# Mutational analysis of a minibinder against a helix-turn-helix protein

The target is a DNA-binding helix-turn-helix protein from Monoglobus pectinilyticus.

Target sequence: MNLIKVNIGKMLYSKRMELNLSQEQMAEKCCISVRQYIDLENSKRIPMLETFINITIACDMDIGVFIHNLIESGYEITDDKNARQEKK

Starting binder sequence: SSSSESIAEKLIKKLKEQIEELKKLAEGKSPSEKKKAKLIVKFAPKVIEKYEKIKEKMEKNGDEDDEEALQEALILLLFALVLVYEFIQFIKSS

Predicted structure:
């Protein structure tokens, strides 16, 4: 399980609930496809850096809060511990 | 393309500069602030090292898994820069 994927999905879900939007409406807001949005919200992929930045701007997401939540969820920056396998 | 590499080089350069600034600023601060600065100073170089290892592996024999790992590392470089920058602003205001 990749904690960055998990926390991106949690942040998107929380923001969508806050805004009272459907997944389709969130995808439109972020200027990405509905399929890509659903994959991100379901923690299935790492976005490209530019896509991630655009999402944070479009949704007025606080990157500092995201980093705090990531660390609290147990994220550790090491070669061994950071070698999490994604489900295929 | 070299555009992702150029962005990463700029992020790394700025991050290294801000780490050194944070070290100086923290010298005169409370034990709590010094502790947090120490954690950040340990974290940020590890992110740089992670990026450099992935980039080196991709130059030898990269694949789709390495490309995703590279994007993850780029996002982590951005996170490190934001974290250091925000803490520097906090320390300057306290």
């Amino acid at each position: 399980m990749n904690l960055i994927k998990v926390n991106i999905g949690k942040m998107l879900y929380s923001k969508r609930m806050e805004l009272n939007l459907s997944q389709e409406q969130m995808a439109e807001k972020c200027c990405i496809s509905v399929r890509q949005y659903i994959d991100l919200e379901n923690s299935k992929r790492i976005p490209m850096l530019e896509t991630f930045i655009n999402i944070t701007i479009a949704c007025d997401m606080d990157i500092g809060v995201f980093i705090h939540n990531l660390i609290e969820s147990g994220y550790e920056i090491t070669d061994d511990k950071n070698a999490r396998q994604e489900k295929k | 393309s070299s555009s992702s590499e150029s962005i990463a080089e700029k992020l790394i350069k700025k991050l290294k500069e801000q780490i050194e600034e944070l070290k100086k600023l923290a010298e005169g601060k409370s034990p709590s602030e010094k502790k947090k600065a120490k954690l950040i100073v340990k974290f940020a170089p590890k992110v740089i090292e992670k990026y450099e290892k992935i980039k080196e592996k991709m130059e030898k024999n990269g694949d789709e898994d390495d490309e995703e790992a590279l994007q993850e590392a780029l996002i982590l470089l951005l996170f490190a820069l934001v974290l250091v920058y925000e803490f520097i602003q906090f320390i300057k205001s306290s």

Nothing here has been assayed, and all structures and effects on binding are computed predictions.

## 1. Lys50Ile + Leu74Gln

In the starting binder, the first parent, Lys50 on helix 2 grazes target Ile77, and Leu74 on helix 3 rests against target Leu49. With both mutations, binding is expected to increase, and this mutant becomes the parent.

Binder Ile50 lies against target Asp79, Gln74 stays beside target Leu49, and binder Glu72 gains a hydrogen bond to target Tyr75. Binder Glu68 and Gln71 lose hydrogen bonds to the target backbone. The new contacts may outweigh these losses, but neither mutation can be credited alone.

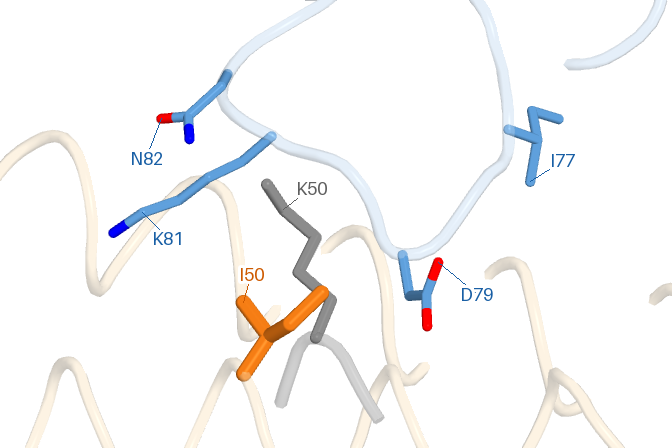
Lys50Ile near target Ile77, Asp79, Lys81 and Asn82, with the old side chain gray, the new one orange and target residues blue. Here and below, any dashes link polar atoms that lie close in one sampled model; the text follows the consensus of the predictions, so the two can differ.

## 2. Phe79Val

Binder Phe79, on helix 3, sits in a hydrophobic patch formed by target Phe52, Ile63, Phe66, Ile67 and Leu70. When it becomes valine, predicted binding falls sharply, and the parent is kept.

Valine reaches only target Ile67, and the binder shifts. Its short side chain probably leaves much of the patch unfilled.

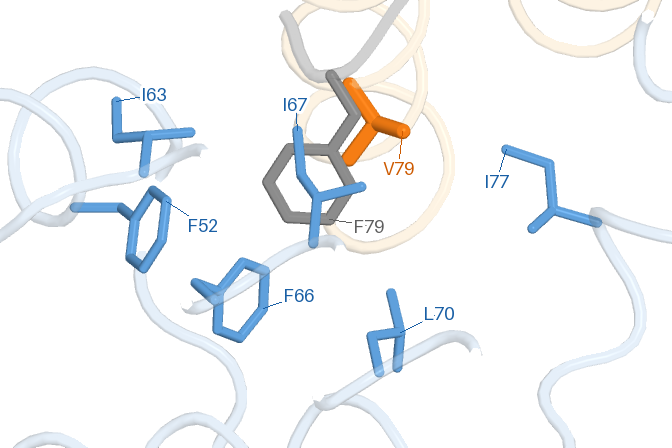
Phe79Val with target Phe52, Ile63, Phe66, Ile67 and Leu70.

## 3. Ile54Ala

Binder Ile54, on helix 2, has no persistent contact with the target. Following Ile54Ala, the binder is predicted to bind much more strongly, and the mutation is carried forward.

Alanine makes no lasting contact either, but the binder repositions. On its helix 1, Ser3 now hydrogen-bonds to target Glu50, and Ser4 to the backbone of target Leu49 and Glu50. The benefit appears indirect, perhaps because a smaller side chain lets the helices settle differently against the target.

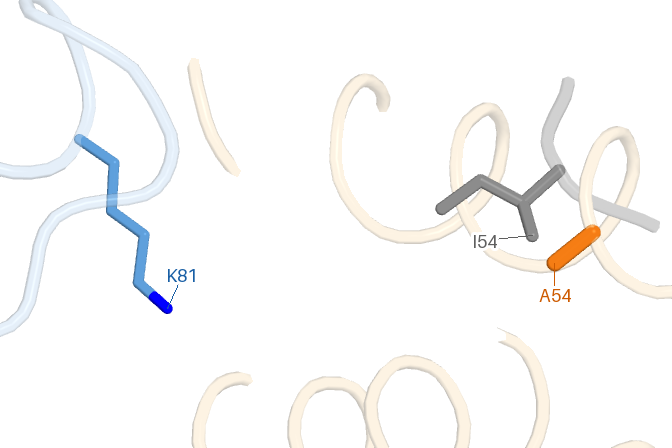
Ile54Ala with target Lys81.

## 4. Ser3Val + Phe43Tyr

Binder Ser3 hydrogen-bonds to target Glu50, while Phe43, on helix 2, lies against target Arg84. After both mutations, modelled binding is enhanced, making this mutant the parent.

The pose moves again, with Val3 against target Glu50 and Tyr43 just reaching target Thr78. Binder Ile50 meets target Thr78 and Asp80, and binder Lys53 forms a salt bridge with that aspartate, although binder Ser4 loses its bond to target Leu49. Closer engagement of helix 2 with this target loop may explain the gain, which belongs to the pair.

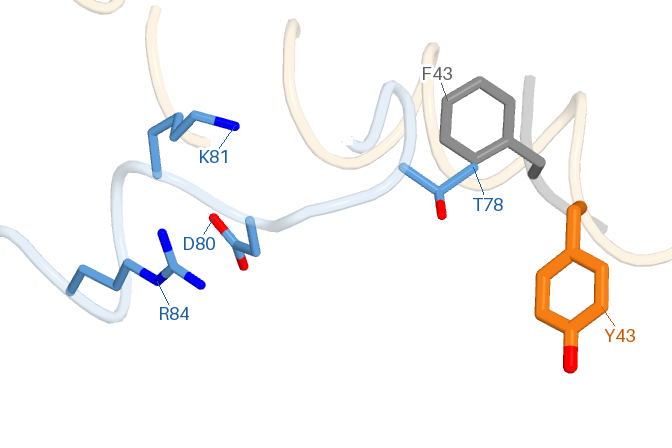
Phe43Tyr with target Thr78, Asp80, Lys81 and Arg84.

## 5. Leu11Pro + Leu78Met

Binder Leu11, on helix 1, lightly contacts target Leu49, and Leu78, on helix 3, presses against target Leu49 and Phe52. The mutations are predicted to destabilize the complex severely and are dropped.

The mutant cannot be placed reliably on the target, so its contacts are unknown. Proline lacks the amide hydrogen needed within a helix and may disrupt helix 1, though the methionine could also contribute.

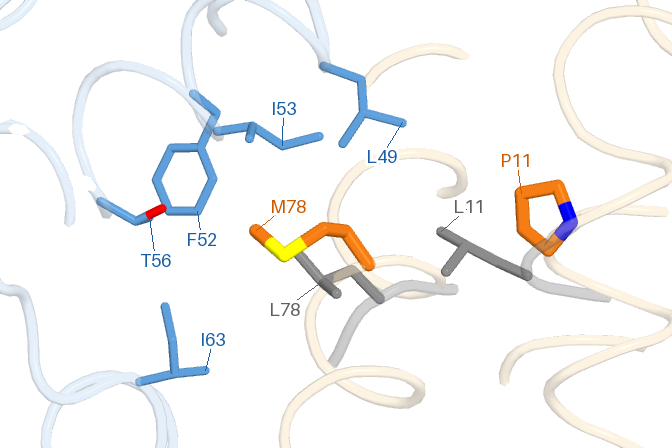
Leu78Met + Leu11Pro with target Leu49, Phe52, Ile53, Thr56 and Ile63.

## 6. Lys42Ser + Ile75Leu

Binder Lys42, on helix 2, makes no stable target contact, whereas Ile75, on helix 3, sits against target Pro47, Leu49 and Phe52. Predicted binding of the mutant is better than that of the parent, and both mutations are retained.

Leu75 has the same partners, and Ser42 remains out of contact. Binder Leu11 settles against target Leu49, while binder Ile50 and Phe79 lose target Thr78 and Ile63, respectively. Leucine branches farther from the backbone and may fit this site better, but its effect is not separated from that of the serine.

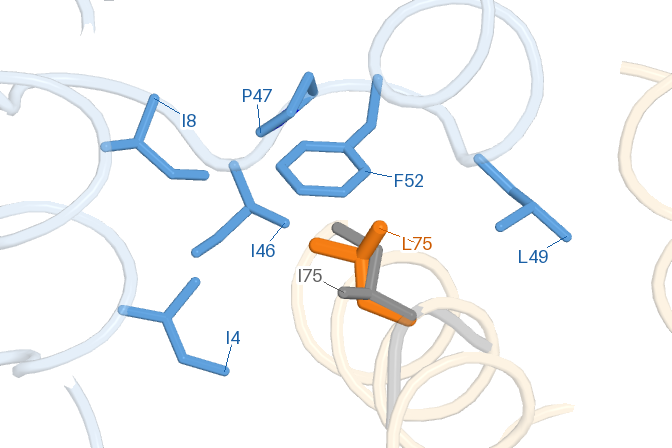
Ile75Leu with target Pro47, Leu49, Phe52 and their neighbors.

## 7. Gln74Asn + Phe79Trp

Binder Gln74 contacts target Leu49, and Phe79 contacts target Phe52, Phe66, Ile67 and Leu70. With both replaced, binding is expected to decrease greatly, and the parent stands.

Both new residues keep these partners, and Trp79 also reaches target Ile8. The pose shifts, however: helix 3 gains contacts while binder Val3, Ser4 and Ile7 all lose target Glu50. The larger ring may pry helix 1 away, although the shorter asparagine could share responsibility.

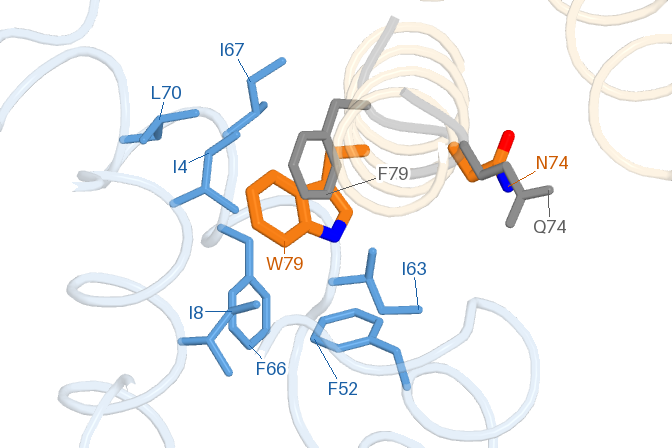
Phe79Trp + Gln74Asn with target Ile8, Phe52, Phe66, Ile67 and Leu70.

## 8. Leu75Val

Binder Leu75 nestles among target Pro47, Leu49 and Phe52. If it is changed to valine, computed binding drops steeply, so leucine stays.

Valine only skims target Pro47 and Leu49 and misses Phe52. Binder Leu11 also loses target Leu49, and new helix 3 contacts with target Ile63 do not compensate. Hydrophobicity alone seems insufficient here, as the side chain also needs reach.

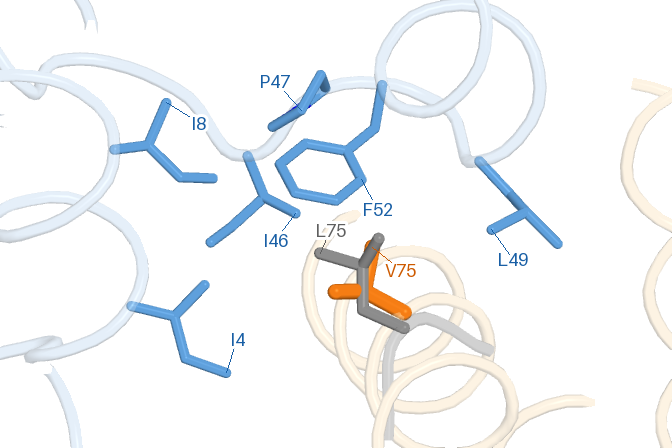
Leu75Val with target Pro47, Leu49, Phe52 and surrounding residues.

## 9. Asp63Ser

Asp63 lies in a binder loop without sustained target contact. Following Asp63Ser, the binder is predicted to bind about as strongly as before, and the parent is unchanged.

Serine likewise stays off the target, which probably explains the indifference. A hydrogen bond appears between binder Ser1 and target Glu50 without evident benefit.

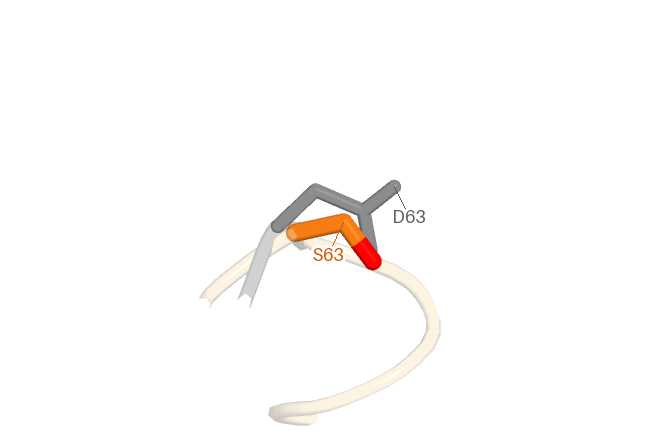
Asp63Ser, with no target residue near enough to draw.

## 10. Leu39Ile + Asp63Ser

Neither Leu39, on binder helix 2, nor the binder's loop residue Asp63 consistently touches the target. After both mutations, modelled binding is essentially unaltered, and neither is kept.

The replacements also lack lasting contacts, suggesting that these positions tolerate such changes because they lie outside the interface.

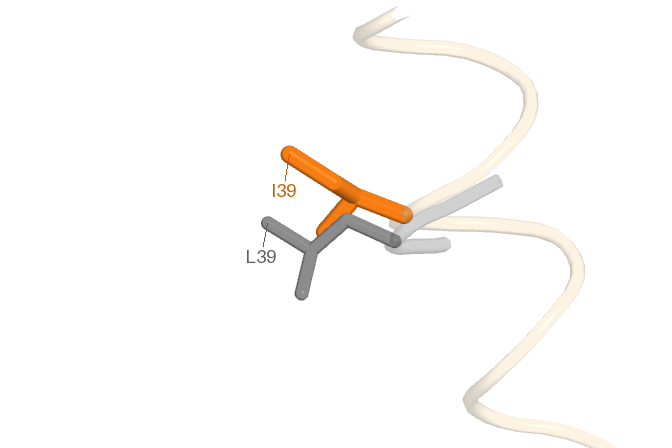
Leu39Ile, with no target residue within drawing range.

## 11. Ile7Lys + Glu68Trp

Binder Ile7, on helix 1, lies against target Leu49, Glu50 and Ile53. Binder Glu68, on helix 3, forms a salt bridge with target Lys5 and touches target Ile46. The predicted outcome is a strongly destabilized complex, and the mutant is discarded.

No dependable bound arrangement emerges. Lysine brings charge to a largely nonpolar contact, and tryptophan cannot form the salt bridge, so either could be responsible.

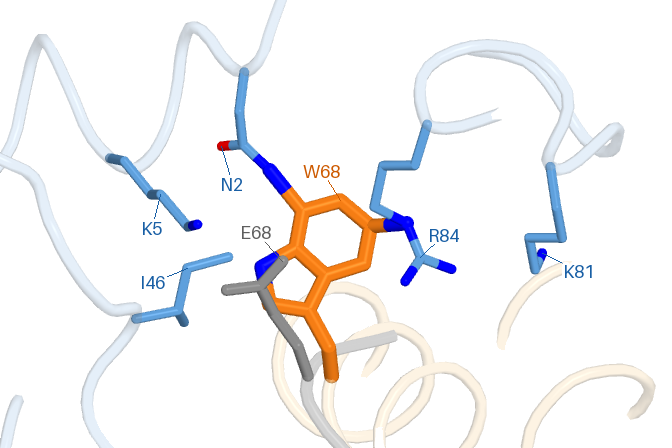
Glu68Trp with target Asn2, Lys5, Ile46, Lys81 and Arg84.

## 12. Leu76Ile + Glu86Asp

On binder helix 3, Leu76 contacts target Tyr75 and Ile77, and Glu86 hydrogen-bonds to target His68. Computed binding of the mutant is worse than that of the parent, which is retained.

Ile76 keeps only target Tyr75, and Asp86 has no regular partner. Binder Val3 and Ser4 also lose target Glu50, and binder Ile7 loses target Ile53. Both mutations preserve chemical character, so altered shape or reach at either site is the likely cause.

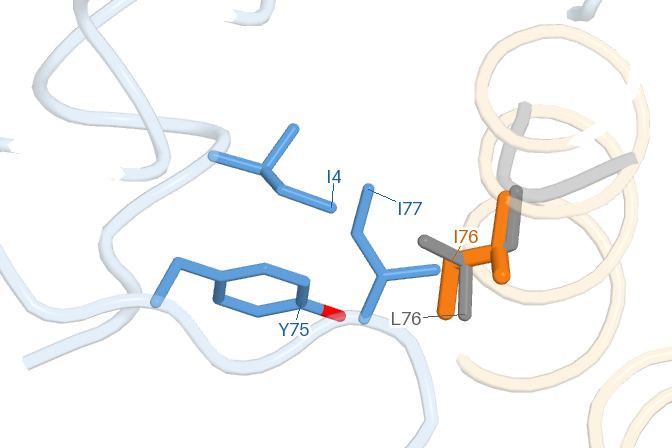
Leu76Ile with target Ile4, Tyr75 and Ile77.

## 13. Ile7Arg + Leu75Ala

Binder Ile7 touches target Leu49, Glu50 and Ile53, while Leu75 touches target Pro47, Leu49 and Phe52. Once both are mutated, binding is expected to decrease markedly, and the parent is kept.

The mutant's position on the target is too uncertain to assign contacts. Alanine is shorter even than the valine of mutant 8 and probably leaves a gap. Arginine may also suit the nonpolar surface poorly, despite the nearby glutamate.

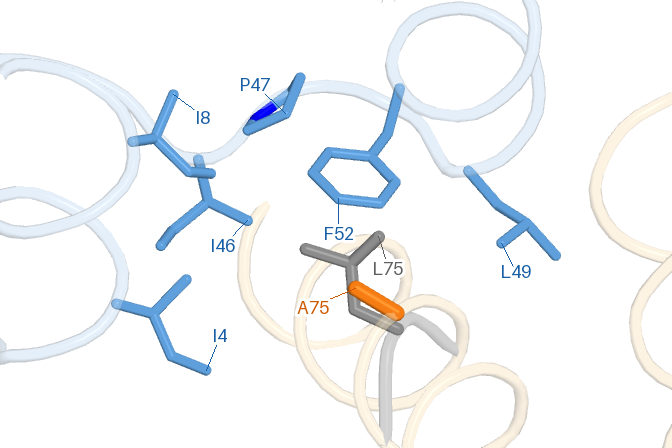
Leu75Ala, overlaid on the parent's pose, with target Pro47, Leu49 and Phe52.

## 14. Glu68Met + Leu83Phe

Binder Glu68 pairs with target Lys5 and contacts target Ile46, while Leu83, farther along helix 3, rests on target Ile67. When both are replaced, predicted binding goes down substantially, and neither mutation is adopted.

Met68 merely brushes the former partners, and Phe83 meets target Lys87 and Lys88 instead of Ile67. Binder Val82 gains target Ile63, but binder Tyr43 and Glu86 lose target Thr78 and His68, respectively. The lost salt bridge and the redirected bulky ring are both plausible causes.

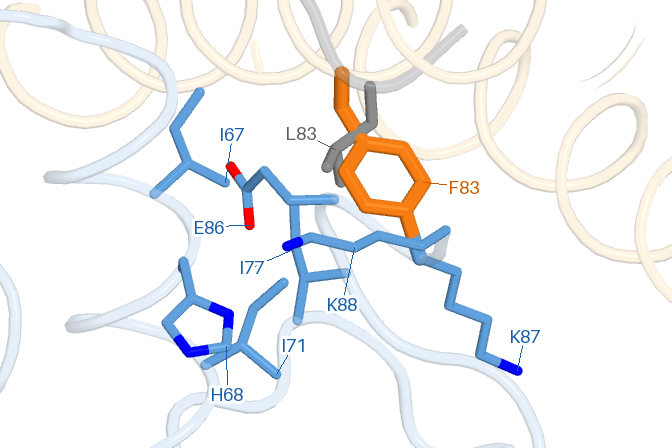
Leu83Phe with target Ile67, His68, Lys87 and Lys88.

## 15. Glu5Asp + Lys46Arg

Binder Glu5, on helix 1, has no consistent target partner, and Lys46, on helix 2, leans on target Thr78. Following these mutations, the binder is modelled to bind about as well as before, so the parent remains.

Arg46 preserves the threonine contact and Asp5 stays unengaged, as might be expected of conservative exchanges. New hydrogen bonds from binder Ser1 and Ser4 to target Glu50 bring no clear advantage.

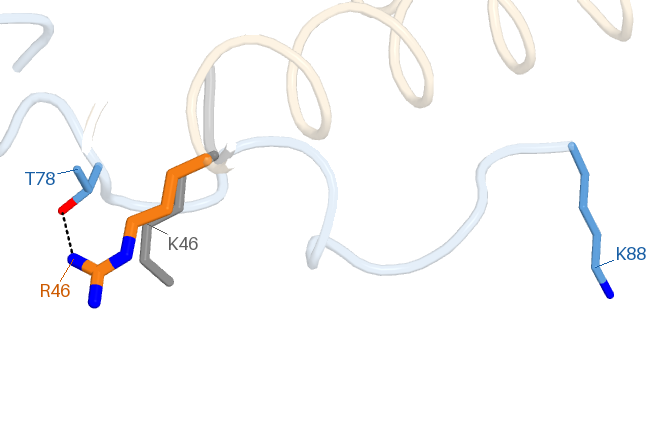
Lys46Arg with target Thr78 and Lys88.

## 16. Ser4Pro + Leu76Glu

Binder Ser4 hydrogen-bonds to the backbone of target Glu50, and Leu76 lies against target Tyr75 and Ile77. After both mutations, predicted binding is reduced, and the mutant is set aside.

Pro4 makes no lasting contact, and binder Val3 and Ile7 lose target Glu50 and Ile53, respectively. Glu76 touches and hydrogen-bonds to target Tyr75 but loses Ile77, while binder Phe79 gains target Ile4. A loosened helix 1, poorer nonpolar contact at binder position 76, or both may account for the decline.

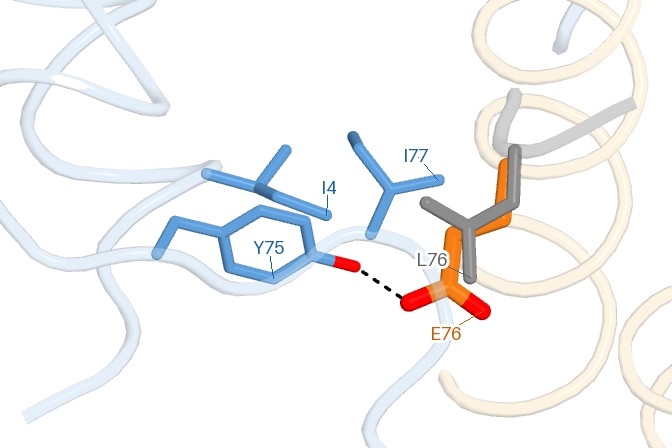
Leu76Glu with target Ile4, Tyr75 and Ile77.

## 17. Ala69Ile + Phe79Tyr

On binder helix 3, Ala69 makes marginal contact with target Asn82, and Phe79 sits among target Phe52, Phe66, Ile67 and Leu70. The mutations are computed to destabilize the complex greatly and are not carried forward.

No trustworthy placement is obtained. Burying the tyrosine hydroxyl in a nonpolar patch may be costly, and isoleucine may crowd the target loop, but the two effects cannot be separated.

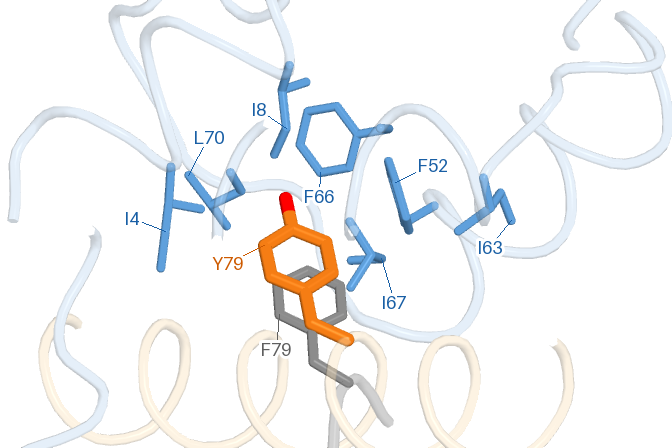
Phe79Tyr with target Phe52, Ile63, Phe66, Ile67 and Leu70.

## Final design and target preferences

The best design is mutant 6, which carries Ser3Val + Lys42Ser + Phe43Tyr + Lys50Ile + Ile54Ala + Leu74Gln + Ile75Leu. It is predicted to bind far better than the starting binder, and its interface is modelled with confidence.

Final binder sequence: SSVSESIAEKLIKKLKEQIEELKKLAEGKSPSEKKKAKLIVSYAPKVIEIYEKAKEKMEKNGDEDDEEALQEAQLLLLFALVLVYEFIQFIKSS

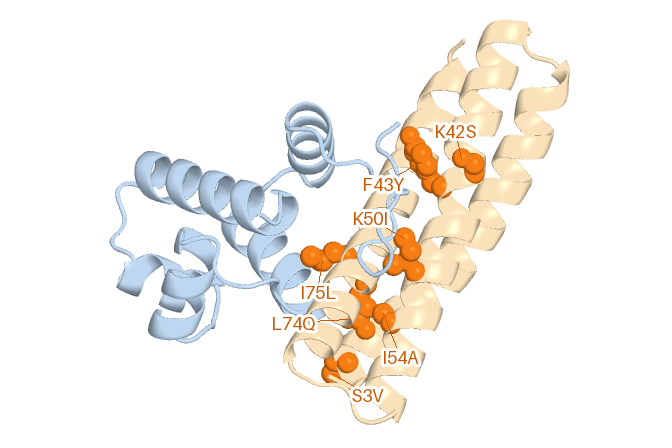
The final complex, with the target pale blue, the binder pale orange and side chains that differ from the start as orange spheres.

The predictions favor a closely fitted hydrophobic face on binder helix 3. Single mutations give the clearest evidence for Leu75, which reaches target Pro47, Leu49 and Phe52, and for Phe79, whose ring covers target Phe52, Phe66, Ile67 and Leu70. Binder Leu76, Leu78, Val82 and Leu83 extend this face, and nonpolar Ile7 and Leu11 on helix 1 help enclose target Leu49.

Around this core, the favored design uses binder glutamates: Glu68 for target Lys5, Glu72 for target Asn2 and Tyr75, and Glu86 for target His68. Binder Val3 and Ser4 engage target Glu50, and binder Tyr43, Lys46 and Ile50 line the target loop at Thr78 and Asp80, though none of these positions is tested alone. Alanine is strongly favored over isoleucine at binder position 54, despite lying outside the interface.

The predictions argue against short side chains at binder positions 75 and 79. Less directly, paired mutations caution against a larger or more polar ring at binder position 79, charge at 7 or 76, proline in helix 1, and loss of the glutamate at 68 or 86.